# Side-chain swaps in a nanobody against alkylmercury lyase

The target was alkylmercury lyase from Mycobacteriales.

Target sequence: MMNLEILYVPGCPNAAVLDQRLRRAATGQPMELHIAHRVVEDVDRARVTGMAGSPTLLVDGRDPFAIPGQAPSLSCRLYPREDGGLDGAPSVAVLHEALFPLAARS

Starting nanobody, numbered sequentially along the chain: EVQLVESGGGLVQAGGSLRLSCAASGFTVSSYGMGWYRQAPGKQRVVVASIFITGLTLYPDSVKGRFTISRDNAKNTVYLQMNSLKPEDTAVYYCAKADYGPGFKIHWGQGTQVTVSS

Predicted starting complex, target first:
Amino acid sequence: MMNLEILYVPGCPNAAVLDQRLRRAATGQPMELHIAHRVVEDVDRARVTGMAGSPTLLVDGRDPFAIPGQAPSLSCRLYPREDGGLDGAPSVAVLHEALFPLAARS
Amino acid sequence: EVQLVESGGGLVQAGGSLRLSCAASGFTVSSYGMGWYRQAPGKQRVVVASIFITGLTLYPDSVKGRFTISRDNAKNTVYLQMNSLKPEDTAVYYCAKADYGPGFKIHWGQGTQVTVSS
């Protein structure tokens, strides 16, 4: 079983997008997913929970999309696309790779 | 037992180029956000390049157009190509692995010295 947390600010439309894409990314996998939604409303809670903008995905307590230079944030989180644009959540393909990397147990 | 070992630093004249390497072990570089920080004497460590798991990159304005981060997944290695070097680029350069979650932790290498003479 894999424990996923979606951290988001109130009213974030991309939390639902992230949830939907996660479920699509796990289609056909034998791994059972548990997805929790956690509302984060201030920077101190963002630091404690690990939210680097809304929404943030934690996979078993780790943000697979973290990069150096990020900080706790209540702002909208933007995820770069391969075509140079920005998205409010990672693509299904990117999520699949993050959840089921080649070298690790799914 | 994450390990990051930087190499490729040295003394170079202004306008010159250097390529830094960061050999990683204990994890797969393509599965994490990676980056380079630098710390000049008496200053705070600051990010100068980041690469997402998707391969997309970010740079601060101070180095944009001059520095390029890349990775070679087969060698589990991250690179920083530095061109048009200026004396203000003189610093210890650190490879970094972002493994954020609660507490916003980051893993650092030992650093490699880059000195740009005028």
């Amino acid at each position: 079983m894999m424990n996923l947390e979606i951290l988001y600010v109130p009213g974030c439309p991309n939390a639902a997008v992230l949830d939907q894409r996660l479920r699509r990314a796990a289609t056909g996998q034998p791994m059972e997913l548990h997805i929790a939604h956690r509302v984060v409303e201030d920077v101190d809670r963002a630091r404690v929970t690990g939210m680097a903008g809304s929404p943030t995905l934690l996979v078993d307590g780790r943000d697979p999309f973290a990069i150096p230079g990020q900080a706790p944030s209540l702002s909208c989180r933007l995820y770069p696309r391969e075509d140079g644009g920005l998205d409010g959540a990672p693509s299904v393909a990117v999520l699949h790779e993050a959840l089921f990397p080649l070298a690790a147990r799914s | 037992e994450v390990q990051l070992v930087e190499s490729g630093g040295g003394l170079v004249q202004a306008g010159g180029s250097l390529r830094l390497s960061c050999a990683a072990s204990g994890f797969t570089v393509s599965s994490y956000g990676m980056g380079w920080y630098r710390q000049a004497p008496g200053k705070q460590r600051v990010v100068v390049a980041s690469i997402f798991i998707t391969g997309l990159t970010l740079y601060p304005d101070s180095v944009k157009g001059r520095f390029t981060i890349s990775r070679d997944n087969a060698k589990n290695t991250v690179y920083l190509q530095m061109n048009s070097l200026k004396p203000e680029d003189t610093a210890v350069y650190y490879c970094a692995k972002a493994d954020y979650g609660p507490g916003f932790k980051i893993h650092w290498g030992q650093g490699t010295q880059v000195t740009v003479s005028s």

All structures and binding effects here are computed predictions that would take experiments to confirm.

## S31->D and I53->G

Together, S31->D in CDR1 and I53->G in CDR2 were predicted to diminish binding relative to the starting design, which remained the reference, meaning the best design so far. Binder S31 had only grazed target R62, while I53 had rested against target F65. The mutant could not be placed reliably on the target. Glycine may have sacrificed a hydrophobic contact, but the pair did not reveal each swap's share.

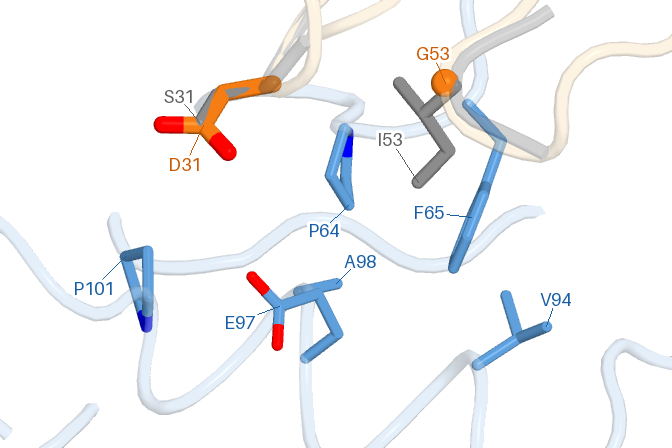
S31->D and I53->G overlaid on the reference pose, with old side chains in gray, new in orange, and target P64, F65, V94, E97, A98 and P101 in blue. Each close-up shows one of several predicted models, with close polar atoms joined by dashes; only those that persist from model to model count as bonds in the text.

## F52->W and A98->Y

Combining F52->W in CDR2 with A98->Y in CDR3 was predicted to diminish binding, and neither was kept. Binder F52 had lain against target I67 and P80, and binder A98 against target A66, I67 and P68. Both swaps added bulk beside the same target loop, so crowding was plausible, although no dependable pose was available to show it.

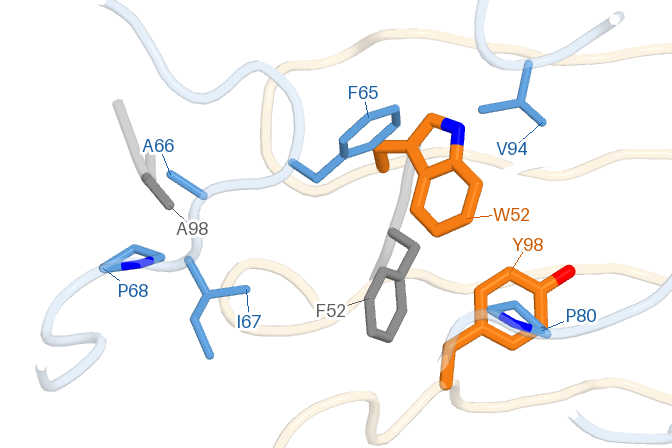
Binder swaps F52->W and A98->Y beside target F65, A66, I67, P68 and P80.

## I53->G

On its own, I53->G was predicted to diminish binding, so the reference stood. The mutant's placement was again uncertain. Glycine has no side chain to cover target F65 and also loosens the backbone, and either effect could explain the loss.

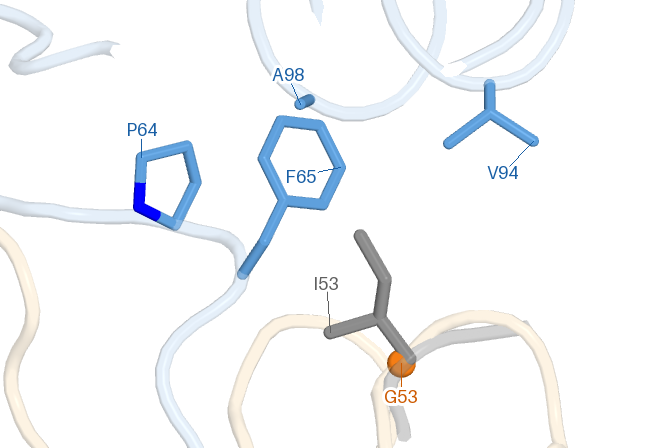
I53->G overlaid on the reference pose, near target P64, F65, V94 and A98.

## F52->Y and G101->S

The pairing of F52->Y in CDR2 and G101->S in CDR3 was predicted to boost binding, and this mutant became the reference. Binder Y52 kept the contacts with target I67 and P80 and added F65. Binder G101 had brushed target T49, G50, L58 and G61, whereas serine found no lasting partner.

Elsewhere, framework Y37 gained a hydrogen bond to the backbone of target P68. Binder Y100 settled against target R62 and D63, giving up its packing with Q70 and its hydrogen bonds to the D63 and Q70 backbones. Tyrosine's wider coverage of a hydrophobic patch may have helped, but so may a shift in CDR3, and neither swap could be credited alone.

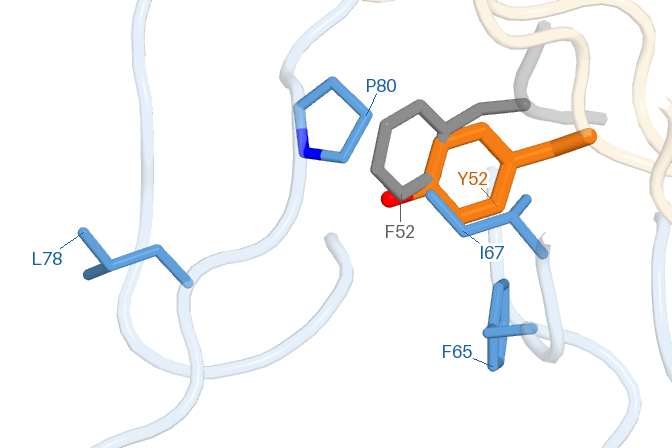
F52->Y beside target F65, I67, L78 and P80.

## P102->D

P102->D in CDR3 was predicted to diminish binding sharply and was dropped. The proline had only skimmed target R47 and V48, and the mutant had no trustworthy pose, so contacts did not explain so large a loss. Proline's rigidity may have mattered more than any attraction between aspartate and target R47.

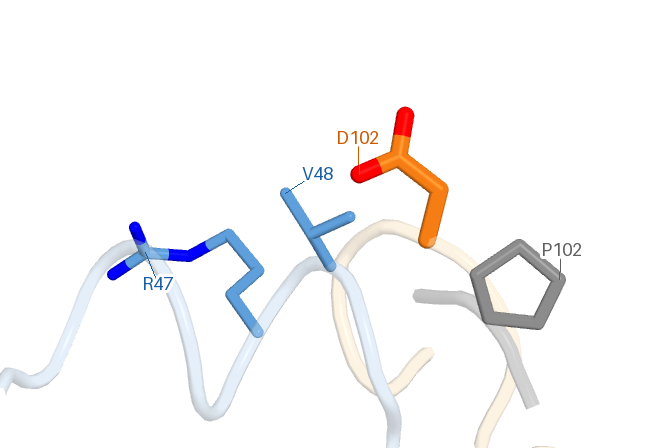
P102->D next to target R47 and V48.

## G33->A and F104->L

A mutant carrying G33->A in CDR1 and F104->L in CDR3 was predicted to diminish binding greatly, leaving the reference unchanged. Binder G33 had lightly touched target A66, I67 and P68, while F104 had nestled among target R47, G50, M51, A52, Q70, A71 and P72. No convincing complex emerged. The added methyl group might have crowded the target loop, or leucine might have underfilled the ring's site.

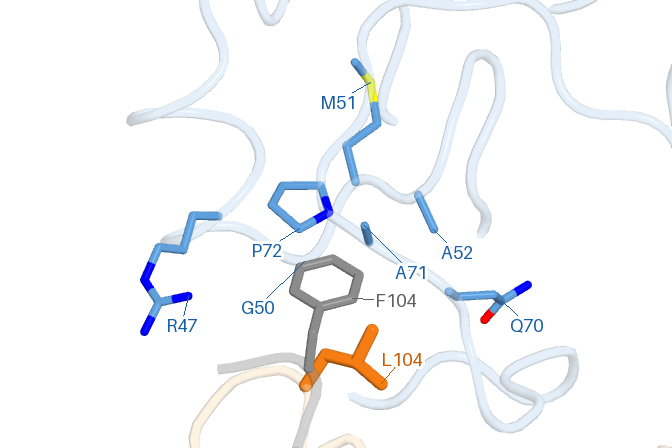
F104->L overlaid on the reference pose, among target R47, G50, M51, A52, Q70, A71 and P72.

## Y52->I and F104->W

Y52->I with F104->W was predicted to diminish binding severely, and both were discarded. One swap removed the aromatic ring lying on target F65, I67 and P80. The other enlarged the ring seated between target R47 and the Q70 to P72 stretch. With no reliable pose, a shape mismatch at either site remained an inference.

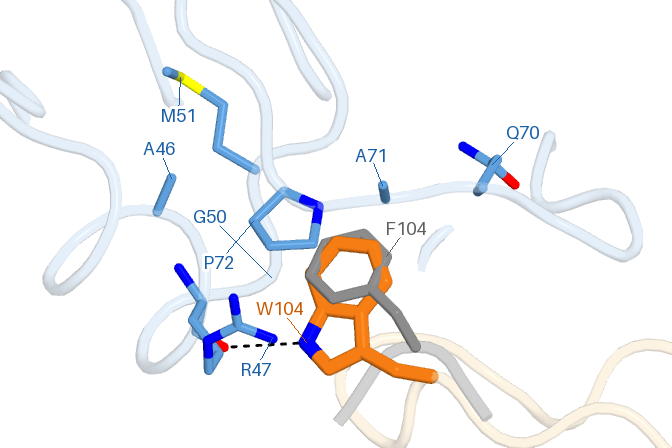
F104->W among target A46, R47, G50, M51, Q70, A71 and P72.

## Y52->P and L58->G

The CDR2 swaps Y52->P and L58->G were predicted to diminish binding by a wide margin and were not kept. Binder Y52 had covered target F65, I67 and P80, whereas binder L58 had scarcely reached target L86. The mutant's position was unresolved. Besides removing hydrophobic surface, proline and glycine could have distorted CDR2, since one restricts the backbone and the other frees it.

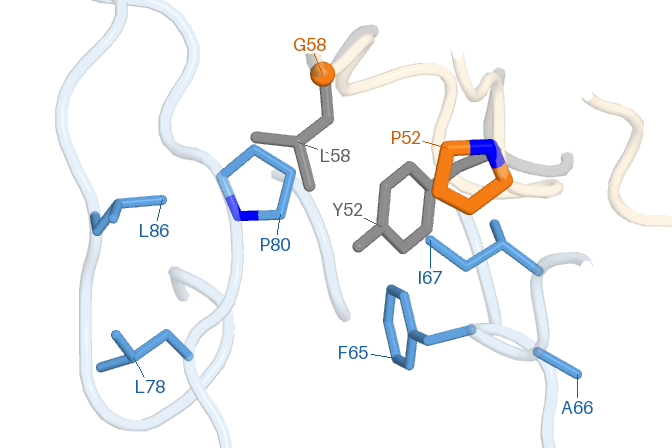
Y52->P and L58->G overlaid on the reference pose, near target F65, I67, P80 and L86.

## F104->L

By itself, F104->L was predicted to diminish binding strongly, so phenylalanine stayed. The mutant gave no credible pose, which showed that this swap did not need G33->A to do harm. Leucine is also hydrophobic, but its smaller, branched side chain probably could not span the surface from target R47 to P72 as the flat ring had.

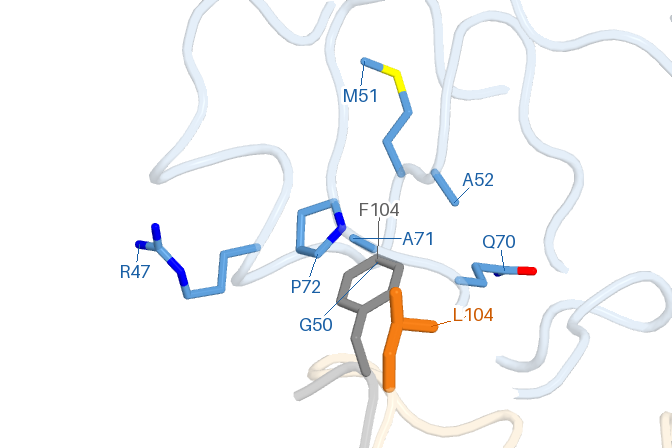
F104->L among target R47, G50, M51, A52, Q70, A71 and P72.

## S101->P

S101->P in CDR3 was predicted to boost binding and was carried into the reference. Where serine had made no persistent contact, proline fitted against target G50 and D63. Its ring supplied packing surface and, next to binder P102, may have stiffened the loop that presented F104.

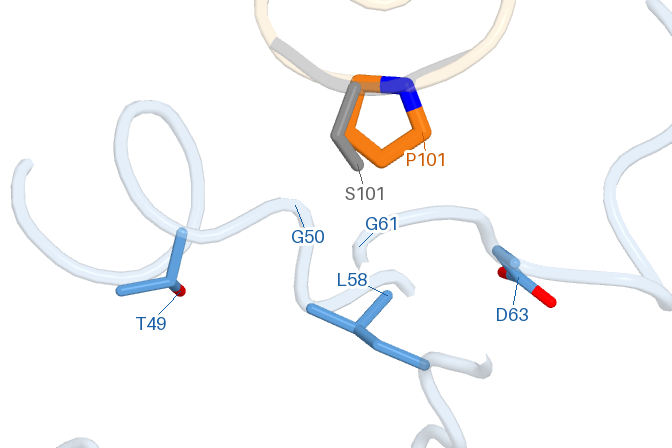
S101->P near target T49, G50, L58, G61 and D63.

## L56->Y

In CDR2, L56->Y was predicted to diminish binding, and leucine was retained. Leucine had contacted both target P80 and E82, but tyrosine kept only P80. The longer, stiffer side chain apparently suited this surface less well.

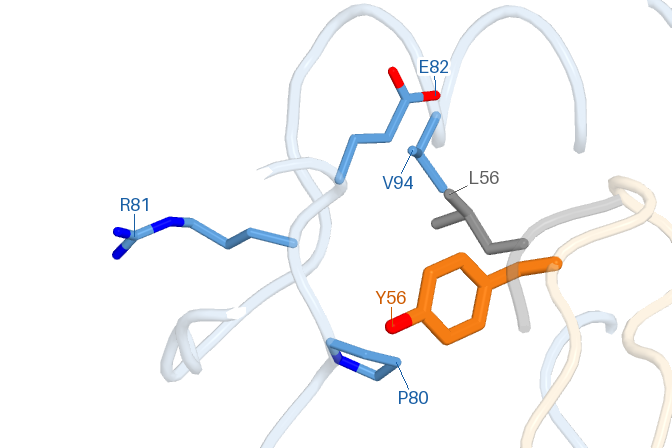
L56->Y beside target P80, R81, E82 and V94.

## T54->V

The CDR2 swap T54->V was predicted to boost binding, giving a new reference. Threonine had made only glancing contact with target F65, V94, E97 and A98, while valine sat against E97 and A98 on a target helix. Valine has nearly the same shape but replaces a hydroxyl with a methyl group, which probably better matched the alanine and the nonpolar stem of the glutamate.

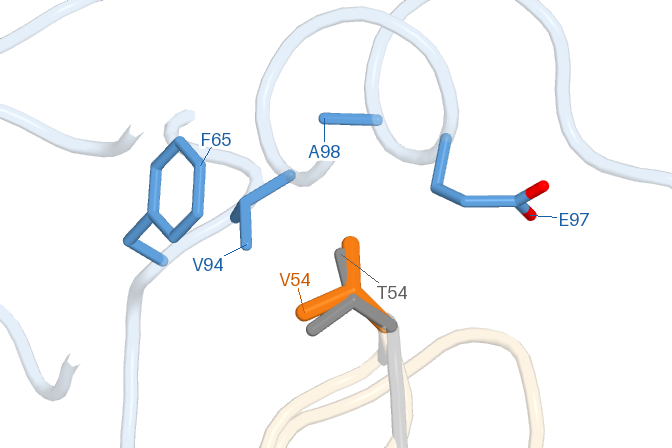
T54->V beside target F65, V94, E97 and A98.

## K97->Y

K97->Y, at the base of CDR3, was predicted to diminish binding and was set aside. Lysine and tyrosine both merely grazed target P68, so the contacts offered no explanation.

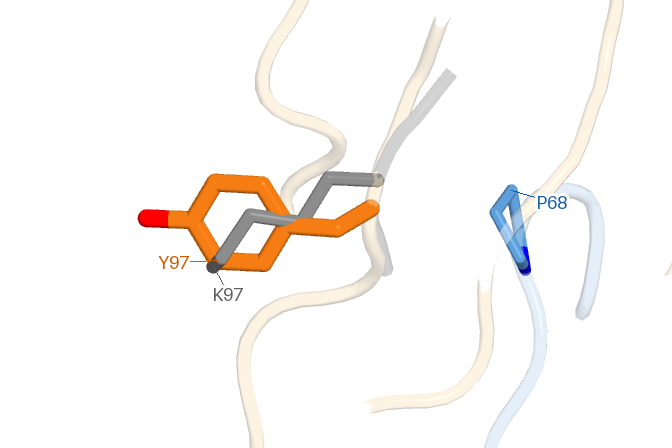
K97->Y near target P68.

## A98->M

The binder swap A98->M in CDR3 was predicted to diminish binding markedly, so alanine remained. Alanine had fitted against target I67 and P68, and methionine kept both while also reaching A66. Touching more residues evidently did not mean fitting better, perhaps because the long side chain strained the close approach to this loop.

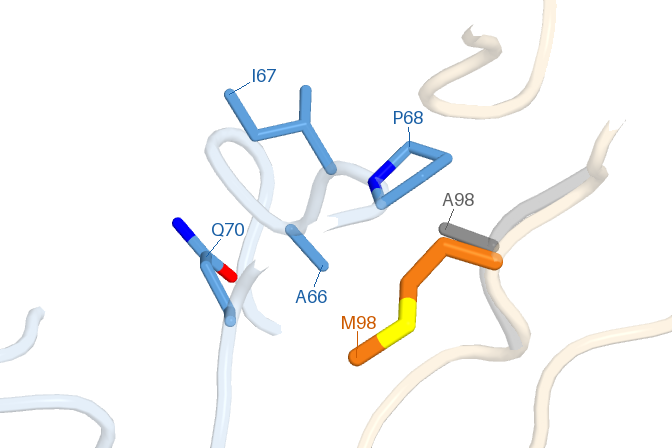
Binder swap A98->M beside target A66, I67, P68 and Q70.

## G35->Y

G35->Y in CDR1 was predicted to diminish binding steeply, and the reference held. Glycine had just reached target P68, which was also flanked by binder Y37, A96, A98 and I106. The mutant lacked a dependable pose, but a tyrosine ring could well have occupied the space that P68 needed.

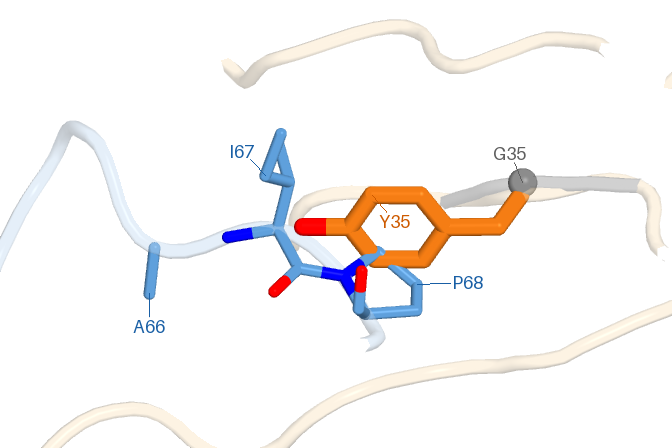
G35->Y overlaid on the reference pose, near target A66, I67 and P68.

## F104->L with P101 and V54 in place

Repeated on the updated reference, F104->L was predicted to diminish binding and was not adopted. Phenylalanine had engaged target R47, G50, A52, Q70, A71 and P72, whereas leucine held no stable contact. Packing against target G50 also passed from binder P101 to P102. The penalty was smaller than before, possibly because the intervening swaps supported the rest of the interface.

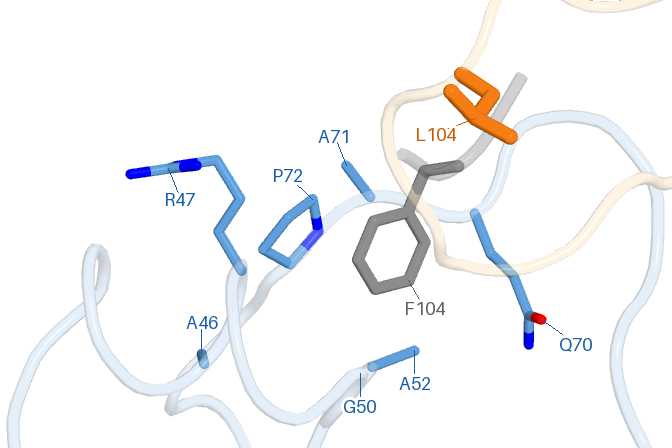
F104->L among target A46, R47, G50, A52, Q70, A71 and P72.

## The resulting design and what the predictions favored

The best design carried F52->Y, T54->V and G101->P, the last by way of serine. Together these swaps were predicted to boost binding greatly over the start, and the interface was modelled with confidence.

Final sequence: EVQLVESGGGLVQAGGSLRLSCAASGFTVSSYGMGWYRQAPGKQRVVVASIYIVGLTLYPDSVKGRFTISRDNAKNTVYLQMNSLKPEDTAVYYCAKADYPPGFKIHWGQGTQVTVSS

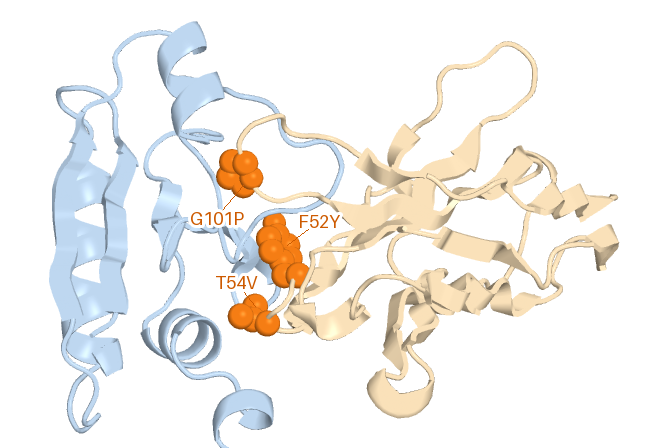
The whole final complex, with the target in pale blue, the binder in pale orange and side chains that differ from the start as orange spheres.

The predictions favored a largely hydrophobic surface fitted closely around the target loop from F65 to P72. Binder Y37 hydrogen-bonded to the backbone of target P68 and G69, while binder A96, A98 and I106 enclosed P68. Small residues were preferred at binder positions 35 and 98.

Two aromatic binder residues flanked this center. F104 spanned target R47, G50, A52 and Q70 to P72, and Y52 covered target F65, I67 and P80. Aliphatic side chains suited binder positions 53, 54 and 56. In CDR3, Y100 lay against target R62 and D63, and prolines were favored at 101 and 102.

The predictions argued against adding bulk near target P68 and, in the binder, against leucine at 104, glycine at 53, aspartate at 102 and tyrosine at 56 or 97. Tryptophan at 52 or 104 and isoleucine or proline at 52 also fared poorly, although each was tested only alongside another swap.